Interviewer: The target is a PRC-barrel domain-containing protein from Ilumatobacter.

Target sequence: MSEHLPHSTSYRGHDVVDPTHRLIGTISDVVFDDHGDPQWAVVDLGLLRSSHYLPVASGYMTESGEFVVPFDKKVVKSAPKVERNHVVDATVSRELERHYELT

Starting nanobody, numbered sequentially along the chain: QVKLEESGGGSVQAGGSLRLSCAASGHTSNILPMGWFRQVPGKEREGVARIFIRFGITWYADSVRDRFTISQDNAKNTVYLQMNSLKLEDTAIYYCTLVRILSLSSGEAEEVWGQGTQVTVSS

Predicted complex (target, then binder):
């Protein structure tokens, strides 16, 4: 019946919403940790050339294919921007963890 | 799996208060949001309040904003819904719910529902 299953490849293209289901942006890529698990989502905010990292472990995928996170758009927009490529080194990772209060 | 133990419902006069509790037990790793939906018989379920456990970030339906407060016990997978200034329209069955993340690599999650607790507000 429904074909929009929340498997590893289904993160790309899914809308990210806040807890009120208001749109934040769309997932365009996923950065994996050393164990091969998704760690960071790259989220395009609908602004040209504005993409930001967001922690995958902080959200969940609904049956309708929306990725719900506990952050509003302002919080995501102020997170470190995606530069050059989608590499998250230790410095960027610490900055992201501080921004989203993950530690 | 995960078991939800709900308590706190009952009857109260309009303007009164009630406090609902919900405790998760069993396989409680990777619980992300907990909260409540409610249902008036014959109508669709509607979200009431949610809290993202590890973040303390809360959400409320517009109809209950500033009257209901969701909170958590940091030592346990337990959440509370403080319901103040209750109105006739708040009469419903209140279901504790949670979402548990089954796999980050696949994105699979499980939504668990309690048995429901009747809240009745009378004039």
């Amino acid at each position: 019946m429904s074909e929009h299953l929340p498997h590893s490849t289904s993160y790309r293209g899914h809308d990210v919403v806040d807890p009120t289901h208001r749109l934040i942006g769309t997932i365009s890529d996923v950065v994996f940790d050393d164990h091969g698990d998704p760690q960071w989502a790259v989220v395009d905010l609908g602004l040209l050339r504005s993409s930001h990292y967001l922690p995958v472990a902080s959200g969940y995928m609904t049956e309708s294919g929306e990725f719900v996170v506990p952050f509003d758009k302002k919080v995501v927009k102020s997170a470190p921007k995606v530069e050059r490529n989608h590499v998250v080194d230790a410095t960027v990772s610490r900055e992201l963890e501080r921004h989203y209060e993950l530690t | 799996q995960v078991k939800l133990e709900e308590s706190g419902g009952g009857s109260v006069q309009a303007g009164g208060s009630l406090r609902l509790s919900c405790a998760a037990s069993g396989h409680t790793s990777n619980i992300l949001p907990m909260g409540w939906f409610r249902q008036v018989p014959g109508k669709e379920r509607e979200g009431v309040a949610r809290i993202f456990i590890r973040f303390g970030i809360t959400w409320y339906a517009d109809s209950v904003r500033d009257r209901f407060t969701i909170s958590q016990d940091n030592a346990k997978n337990t959440v509370y819904l403080q319901m103040n200034s209750l109105k006739l329209e708040d009469t419903a069955i209140y279901y504790c719910t949670l979402v548990r993340i089954l796999s980050l690599s696949s994105g699979e999650a499980e939504e668990v529902w309690g048995q429901g607790t009747q809240v009745t507000v009378s004039s």

Designer: Every structure and every effect on binding here is a computed prediction, not a measurement.

Interviewer: The first variant puts tyrosine in place of the binder's Val99 and phenylalanine in place of its Gly107. In your opinion, does that push affinity up or down?

Designer: Down, by the prediction, so the starting design remains our baseline, the design each new variant is built on. Both positions are in CDR3, where Val99 packs against target Tyr60 and Gly107 grazes target Pro6, Tyr11 and Met61. The variant has no reliable pose. Aromatic rings may be too bulky here, but I can't separate the two mutations.

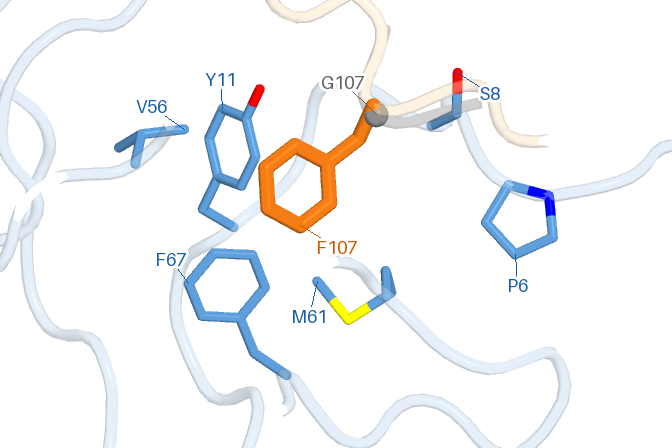
Phenylalanine in place of binder Gly107, with the old residue gray, the new one orange, and target residues, including Pro6, Tyr11 and Met61, blue. In every panel, a dashed line is a polar contact in that particular model; the description keeps to bonds found in a majority of the models.

Interviewer: Predict which way aspartate in place of the binder's Ser103 shifts affinity.

Designer: Neither way; predicted affinity is about the same, and the baseline stays. This CDR3 serine has no consistent contact with the target, so there may be little to lose, though the variant's placement is uncertain.

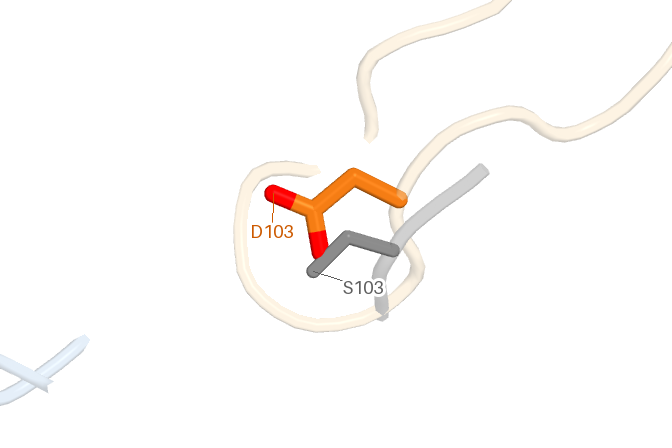
Aspartate in place of binder Ser103, with no target residue near enough to draw.

Interviewer: Do leucine in place of the binder's Arg54 and isoleucine in place of its Ala109 weaken or strengthen binding?

Designer: They weaken it in the model, and neither is kept. Arg54 in CDR2 has no regular partner on the target, while Ala109 in CDR3 just brushes target Met61. With such sparse contacts, and no dependable pose for the variant, the loss goes unexplained.

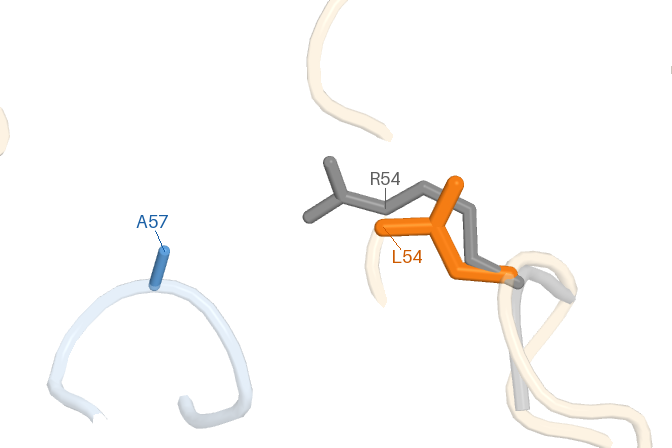
Leucine in place of binder Arg54, overlaid on the baseline pose near target Ala57.

Interviewer: Is binding impaired by leucine in place of the binder's Phe52?

Designer: Yes, predicted binding is impaired, so phenylalanine stays. From CDR2, its ring lies against target Pro19, Tyr60 and Pro70, and proline and tyrosine rings make good partners for an aromatic face. Leucine is also hydrophobic but may lack the reach to span them. That is an inference, since the variant can't be placed with confidence.

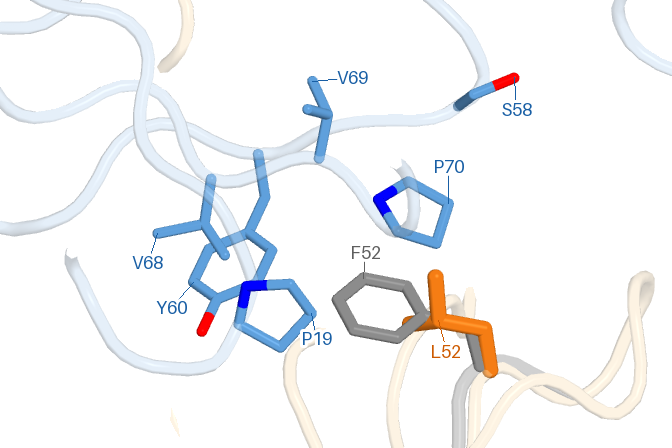
Leucine in place of binder Phe52, overlaid on the baseline pose among target Pro19, Tyr60 and Pro70.

Interviewer: Do glycine in place of the binder's Pro33 and serine in place of its Gly107 leave binding intact?

Designer: No, they are predicted to impair it, and both are dropped. Pro33 in CDR1 rests on target Tyr60, and Gly107 lies close to target Pro6, Tyr11 and Met61. Glycine could cost packing and loosen CDR1, or serine could crowd a close approach, but there is no trustworthy pose to decide between them.

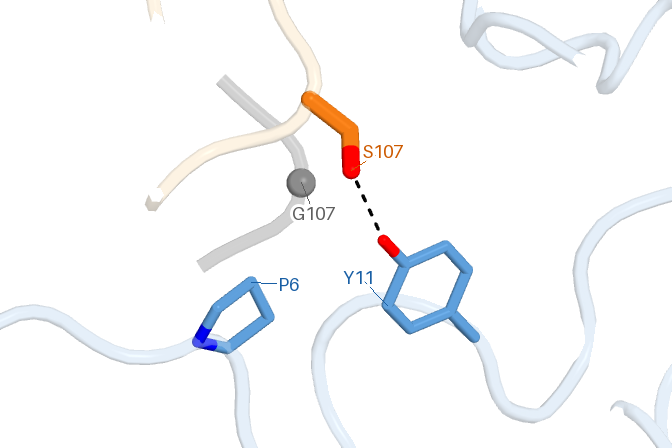
Serine in place of binder Gly107, beside target Pro6 and Tyr11.

Interviewer: What's the verdict on methionine in place of the binder's Pro33, with proline in place of its Leu102?

Designer: Unfavourable, with weaker predicted binding, so the baseline holds. Methionine puts a long side chain where compact Pro33 meets target Tyr60. Leu102 has no lasting target contact, but proline restricts the backbone and might reshape CDR3. The new contacts are unresolved, and either mutation could be responsible.

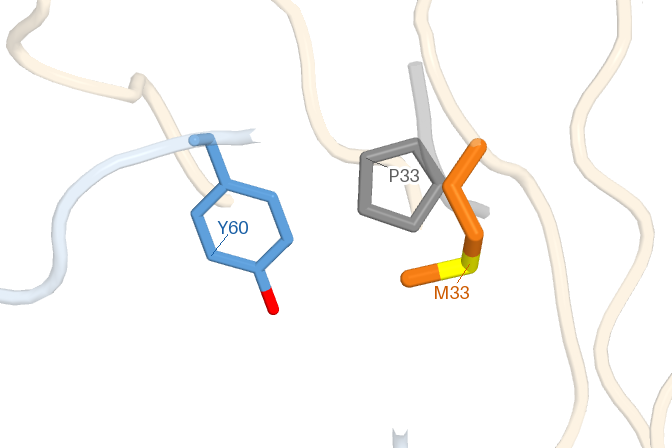
Methionine in place of binder Pro33, beside target Tyr60.

Interviewer: I'd welcome your opinion on aspartate in place of the binder's Leu32, with tyrosine in place of its Phe52. Is affinity up or down?

Designer: Down, the model suggests, and neither goes forward. Leu32 in CDR1 sits against target Gly59 and Tyr60, and Phe52 shares that tyrosine. Burying a carboxylate or an extra hydroxyl is costly without a hydrogen-bond partner, so added polarity is a plausible cause, though no clear pose emerges to support it.

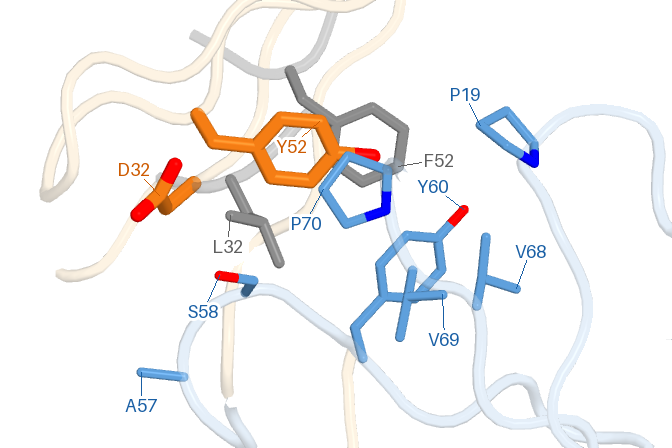
Aspartate in place of binder Leu32 and tyrosine in place of Phe52, with target Pro19, Ser58, Tyr60 and Pro70.

Interviewer: Predict the direction in which methionine in place of the binder's Phe52 shifts affinity.

Designer: Neither direction; computed affinity is about level, and Phe52 is retained. Methionine is longer and more flexible than leucine, so it may cover target Pro19, Tyr60 and Pro70 more as the ring does. Its pose is too uncertain to confirm that.

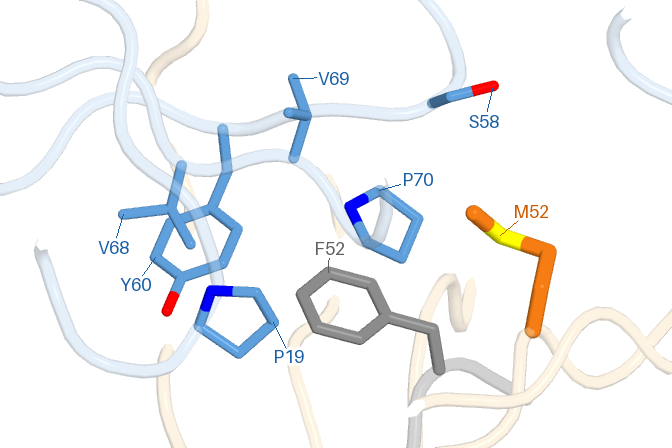
Methionine in place of binder Phe52, among target Pro19, Tyr60 and Pro70.

Interviewer: Do asparagine in place of the binder's Arg50 and arginine in place of its Ser105 weaken or strengthen binding?

Designer: They strengthen predicted binding, and this variant becomes the baseline. In CDR3, Ser105 only skims target His7, Asp37 and Pro38. Arg105 forms a salt bridge with Asp37 and hydrogen bonds to the backbone of His35 and Gly36 in the same target loop, while its own backbone bonds to target Ser10. In CDR2, Arg50's hydrogen bond to target Tyr60 disappears, and Asn50 finds no steady partner. The gain could come from reaching that acidic loop, from removing a bulky charge beside Tyr60, or both.

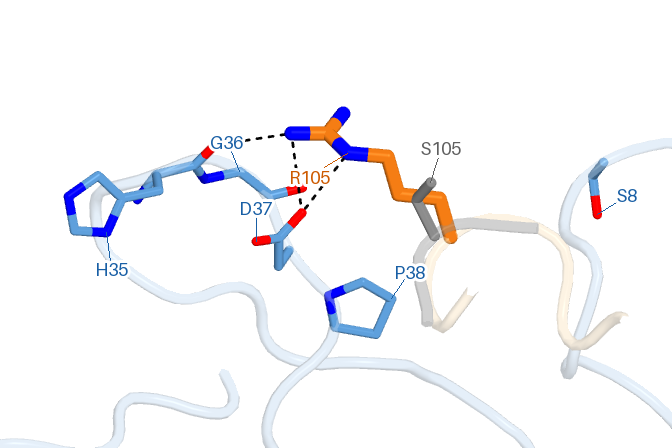
Arginine in place of binder Ser105, with target His35, Gly36, Asp37 and Pro38.

Interviewer: Is binding impaired by alanine in place of the binder's Leu104, with serine back in place of its Arg105?

Designer: Yes, it's impaired in the prediction, so both are discarded. Ala104 in CDR3 keeps the backbone hydrogen bond to target Tyr11 but loses leucine's packing against target Pro38 and Ala57. Ser105 hydrogen bonds to target Asp37, without the salt bridge or arginine's other bonds. Both side chains shrink, and the lost hydrophobic packing may matter as much as the lost charge, or more.

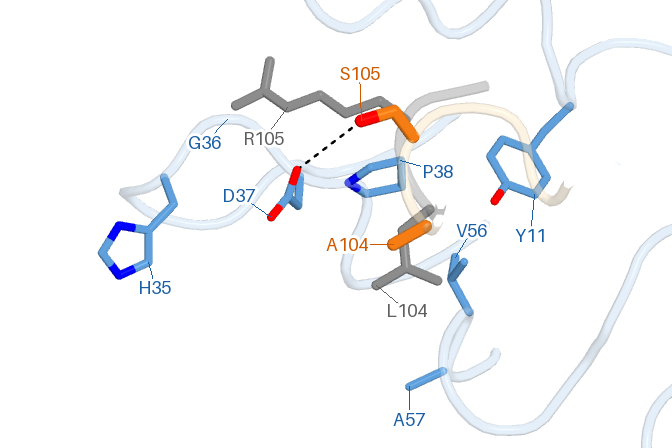
Alanine in place of binder Leu104 and serine in place of Arg105, with target Tyr11, Asp37, Pro38 and Ala57.

Interviewer: Do lysine in place of the binder's Phe55 and tyrosine in place of its Arg105 leave binding intact?

Designer: No, modelled binding is far weaker, and the baseline stands. Phe55 in CDR2 nestles against target Ser58, Pro70, Phe71 and Leu102, a largely nonpolar patch that probably suits lysine poorly. Tyrosine, meanwhile, brings a rigid ring to the loop around target Asp37. The variant has no convincing pose, so I can't divide the blame.

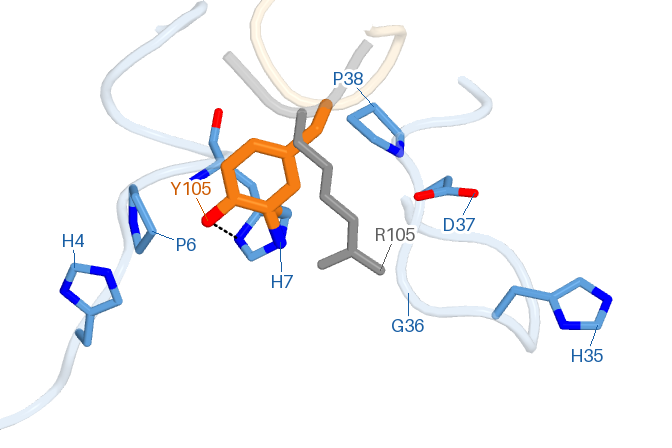
Tyrosine in place of binder Arg105, with target His7, His35, Gly36 and Asp37.

Interviewer: What's the verdict on leucine in place of the binder's Phe55?

Designer: Favourable: predicted binding improves, and Leu55 joins the baseline. Of phenylalanine's partners, leucine keeps only target Phe71, and binder Arg105 also loses its backbone bond to target Ser10. The contacts therefore don't explain the gain. Perhaps a smaller hydrophobic side chain lets CDR2 settle more comfortably.

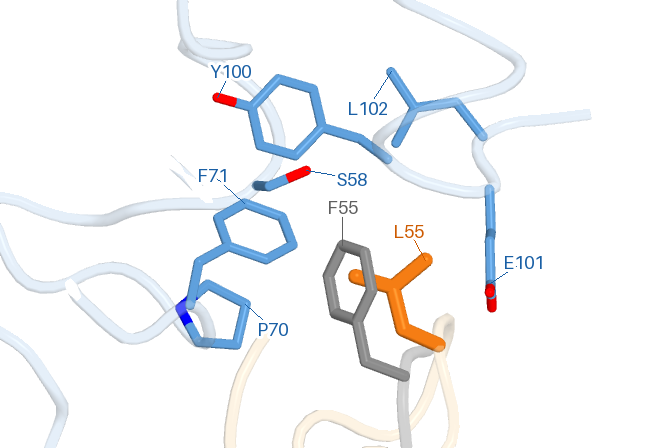
Leucine in place of binder Phe55, with target Ser58, Pro70, Phe71 and Leu102.

Interviewer: On this baseline, would you say aspartate in place of the binder's Ser103 pushes affinity up or down?

Designer: Neither, it seems from the model, so serine stays. Its faint touch on target Tyr11 is lost, and binder Arg105 picks up packing against target Pro38. The aspartate engages nothing consistently, which may be why its charge matters so little.

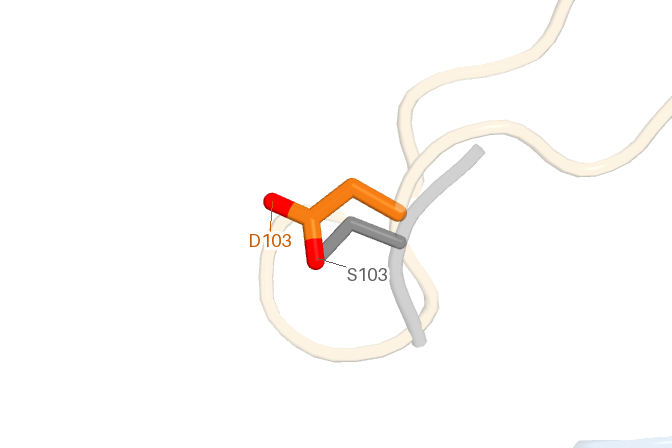
Aspartate in place of binder Ser103, with no target residue within drawing range.

Interviewer: Predict how glutamate in place of the binder's Pro33 shifts affinity.

Designer: Sharply downward; expected affinity is far lower, and the mutation is rejected. Proline offers target Tyr60 a compact nonpolar surface, whereas glutamate brings a longer, charged side chain that prefers water. No credible pose results, but this mutation comes alone, so I infer that the position tolerates such a side chain poorly.

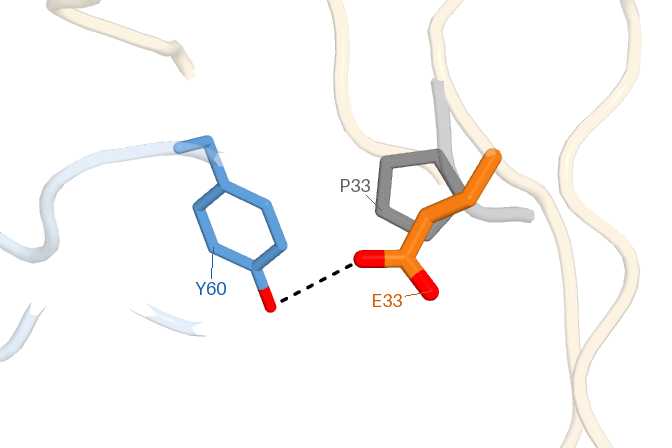
Glutamate in place of binder Pro33, beside target Tyr60.

Interviewer: Do valine in place of the binder's Pro33 and threonine in place of its Ser106 weaken or strengthen binding?

Designer: They strengthen it, as computed, and both enter the baseline. Val33 touches target Tyr60 more lightly than proline does. In CDR3, Thr106 gives up serine's backbone bond to target Ser10 and only grazes that residue and Tyr11.

The new contacts appear elsewhere. The backbone of binder Gly107 now hydrogen bonds to target Tyr11 and to the backbone of Met61, in a target strand. Binder Ala109 settles against target Tyr60 as Phe52 leaves it. CDR3 seems to seat better, though neither mutation can take the credit alone.

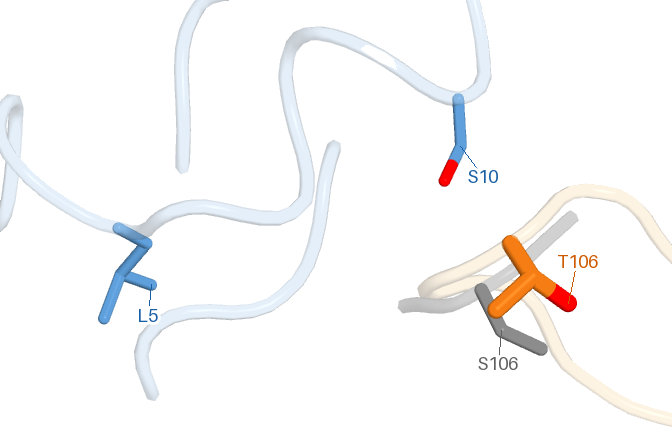
Threonine in place of binder Ser106, with target Leu5 and Ser10.

Interviewer: Is binding impaired by alanine in place of the binder's Leu32, with arginine back in place of its Asn50?

Designer: Yes, severely, according to the prediction, so the baseline is unchanged. Leu32 covers target Ser58, Gly59 and Tyr60, and alanine holds on to none of them. Arg50 regains its hydrogen bond to Tyr60, and binder Phe52 gains packing against target Tyr60 and Val69, yet these don't compensate. Losing leucine's cover may be the cost, or arginine may disturb the fit.

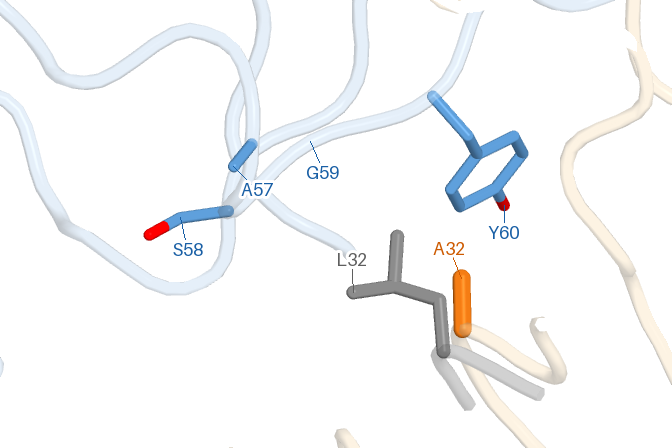
Alanine in place of binder Leu32, with target Ala57, Ser58, Gly59 and Tyr60.

Interviewer: With Val33 and Thr106 now in the binder, does aspartate in place of its Ser103 leave binding intact?

Designer: Yes, predicted binding is essentially untouched, and serine is again retained. The slight contact with target Tyr11 goes, binder Leu104 gains packing against target Val56, and binder Arg105 loses its bond to the backbone of target Gly36. Position 103 appears to be peripheral.

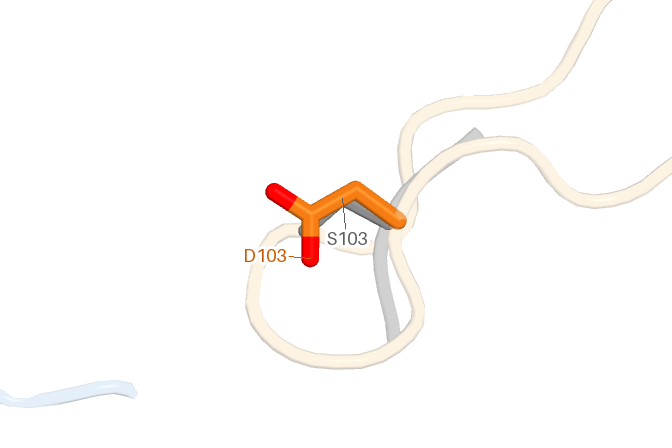
Aspartate in place of binder Ser103, with no target residue close enough to show.

Interviewer: What's the verdict on valine in place of the binder's Arg105?

Designer: Neutral. Modelled binding is about the same, and arginine stays. Arg105 lies against target His7, bonds to the backbone of target Gly36 and forms the salt bridge with Asp37, whereas valine merely brushes target Tyr11, Asp37 and Pro38. The contacts alone would suggest a loss. Possibly those polar bonds only just repay the cost of taking charged groups out of water.

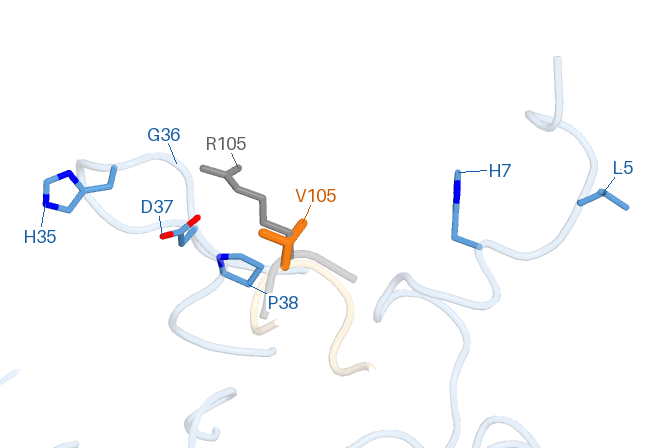
Valine in place of binder Arg105, with target His7, Gly36, Asp37 and Pro38.

Interviewer: Which design comes out best overall?

Designer: The one with valine in place of Pro33, asparagine in place of Arg50, leucine in place of Phe55, arginine in place of Ser105 and threonine in place of Ser106. Its predicted binding is far better than the starting nanobody's, and its interface is modelled with confidence.

Its sequence is: QVKLEESGGGSVQAGGSLRLSCAASGHTSNILVMGWFRQVPGKEREGVANIFIRLGITWYADSVRDRFTISQDNAKNTVYLQMNSLKLEDTAIYYCTLVRILSLRTGEAEEVWGQGTQVTVSS

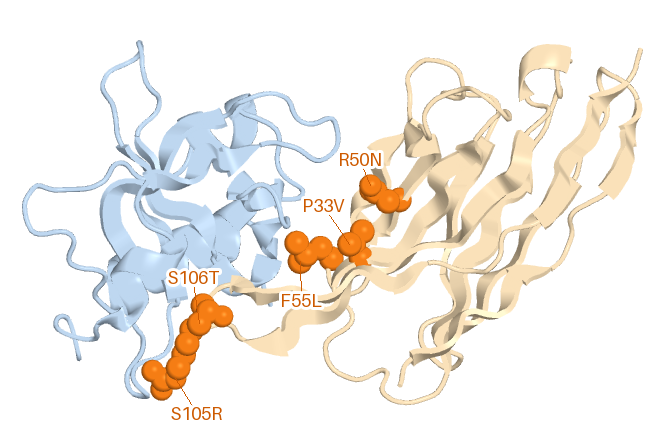
The whole final complex, with the target pale blue, the binder pale orange, and side chains that differ from the start as orange spheres.

Interviewer: So what does this target want from a binder?

Designer: The predictions favour nonpolar cover over two areas. Around target Tyr60, that comes from the binder's Leu32, Val99, Ile101 and Ala109. Over the target loops bearing Pro19, Pro70 and Phe71, it comes from the binder's Phe52, Leu55, Ile57 and Trp59, the last also hydrogen bonding to the backbone of Pro70. Size matters position by position: leucine does better than phenylalanine at 55 but worse at 52, where methionine is tolerated. Position 33 seems to suit something compact and nonpolar, such as valine or proline.

They also favour a closely seated CDR3, with Leu104 against target Ala57, the backbones of Leu104 and Gly107 bonded to target Tyr11, and Gly107 paired with target Met61. Arg105 complements target Asp37, but valine does about as well in the final setting, and position 103 accepts serine or aspartate.

The clearest thing to avoid is glutamate at binder position 33. With less certainty, because those mutations come in pairs, the predictions also argue against lysine at 55, arginine at 50, aspartate at 32, trimming Leu32 or Leu104 to alanine, and enlarging Val99 or Gly107.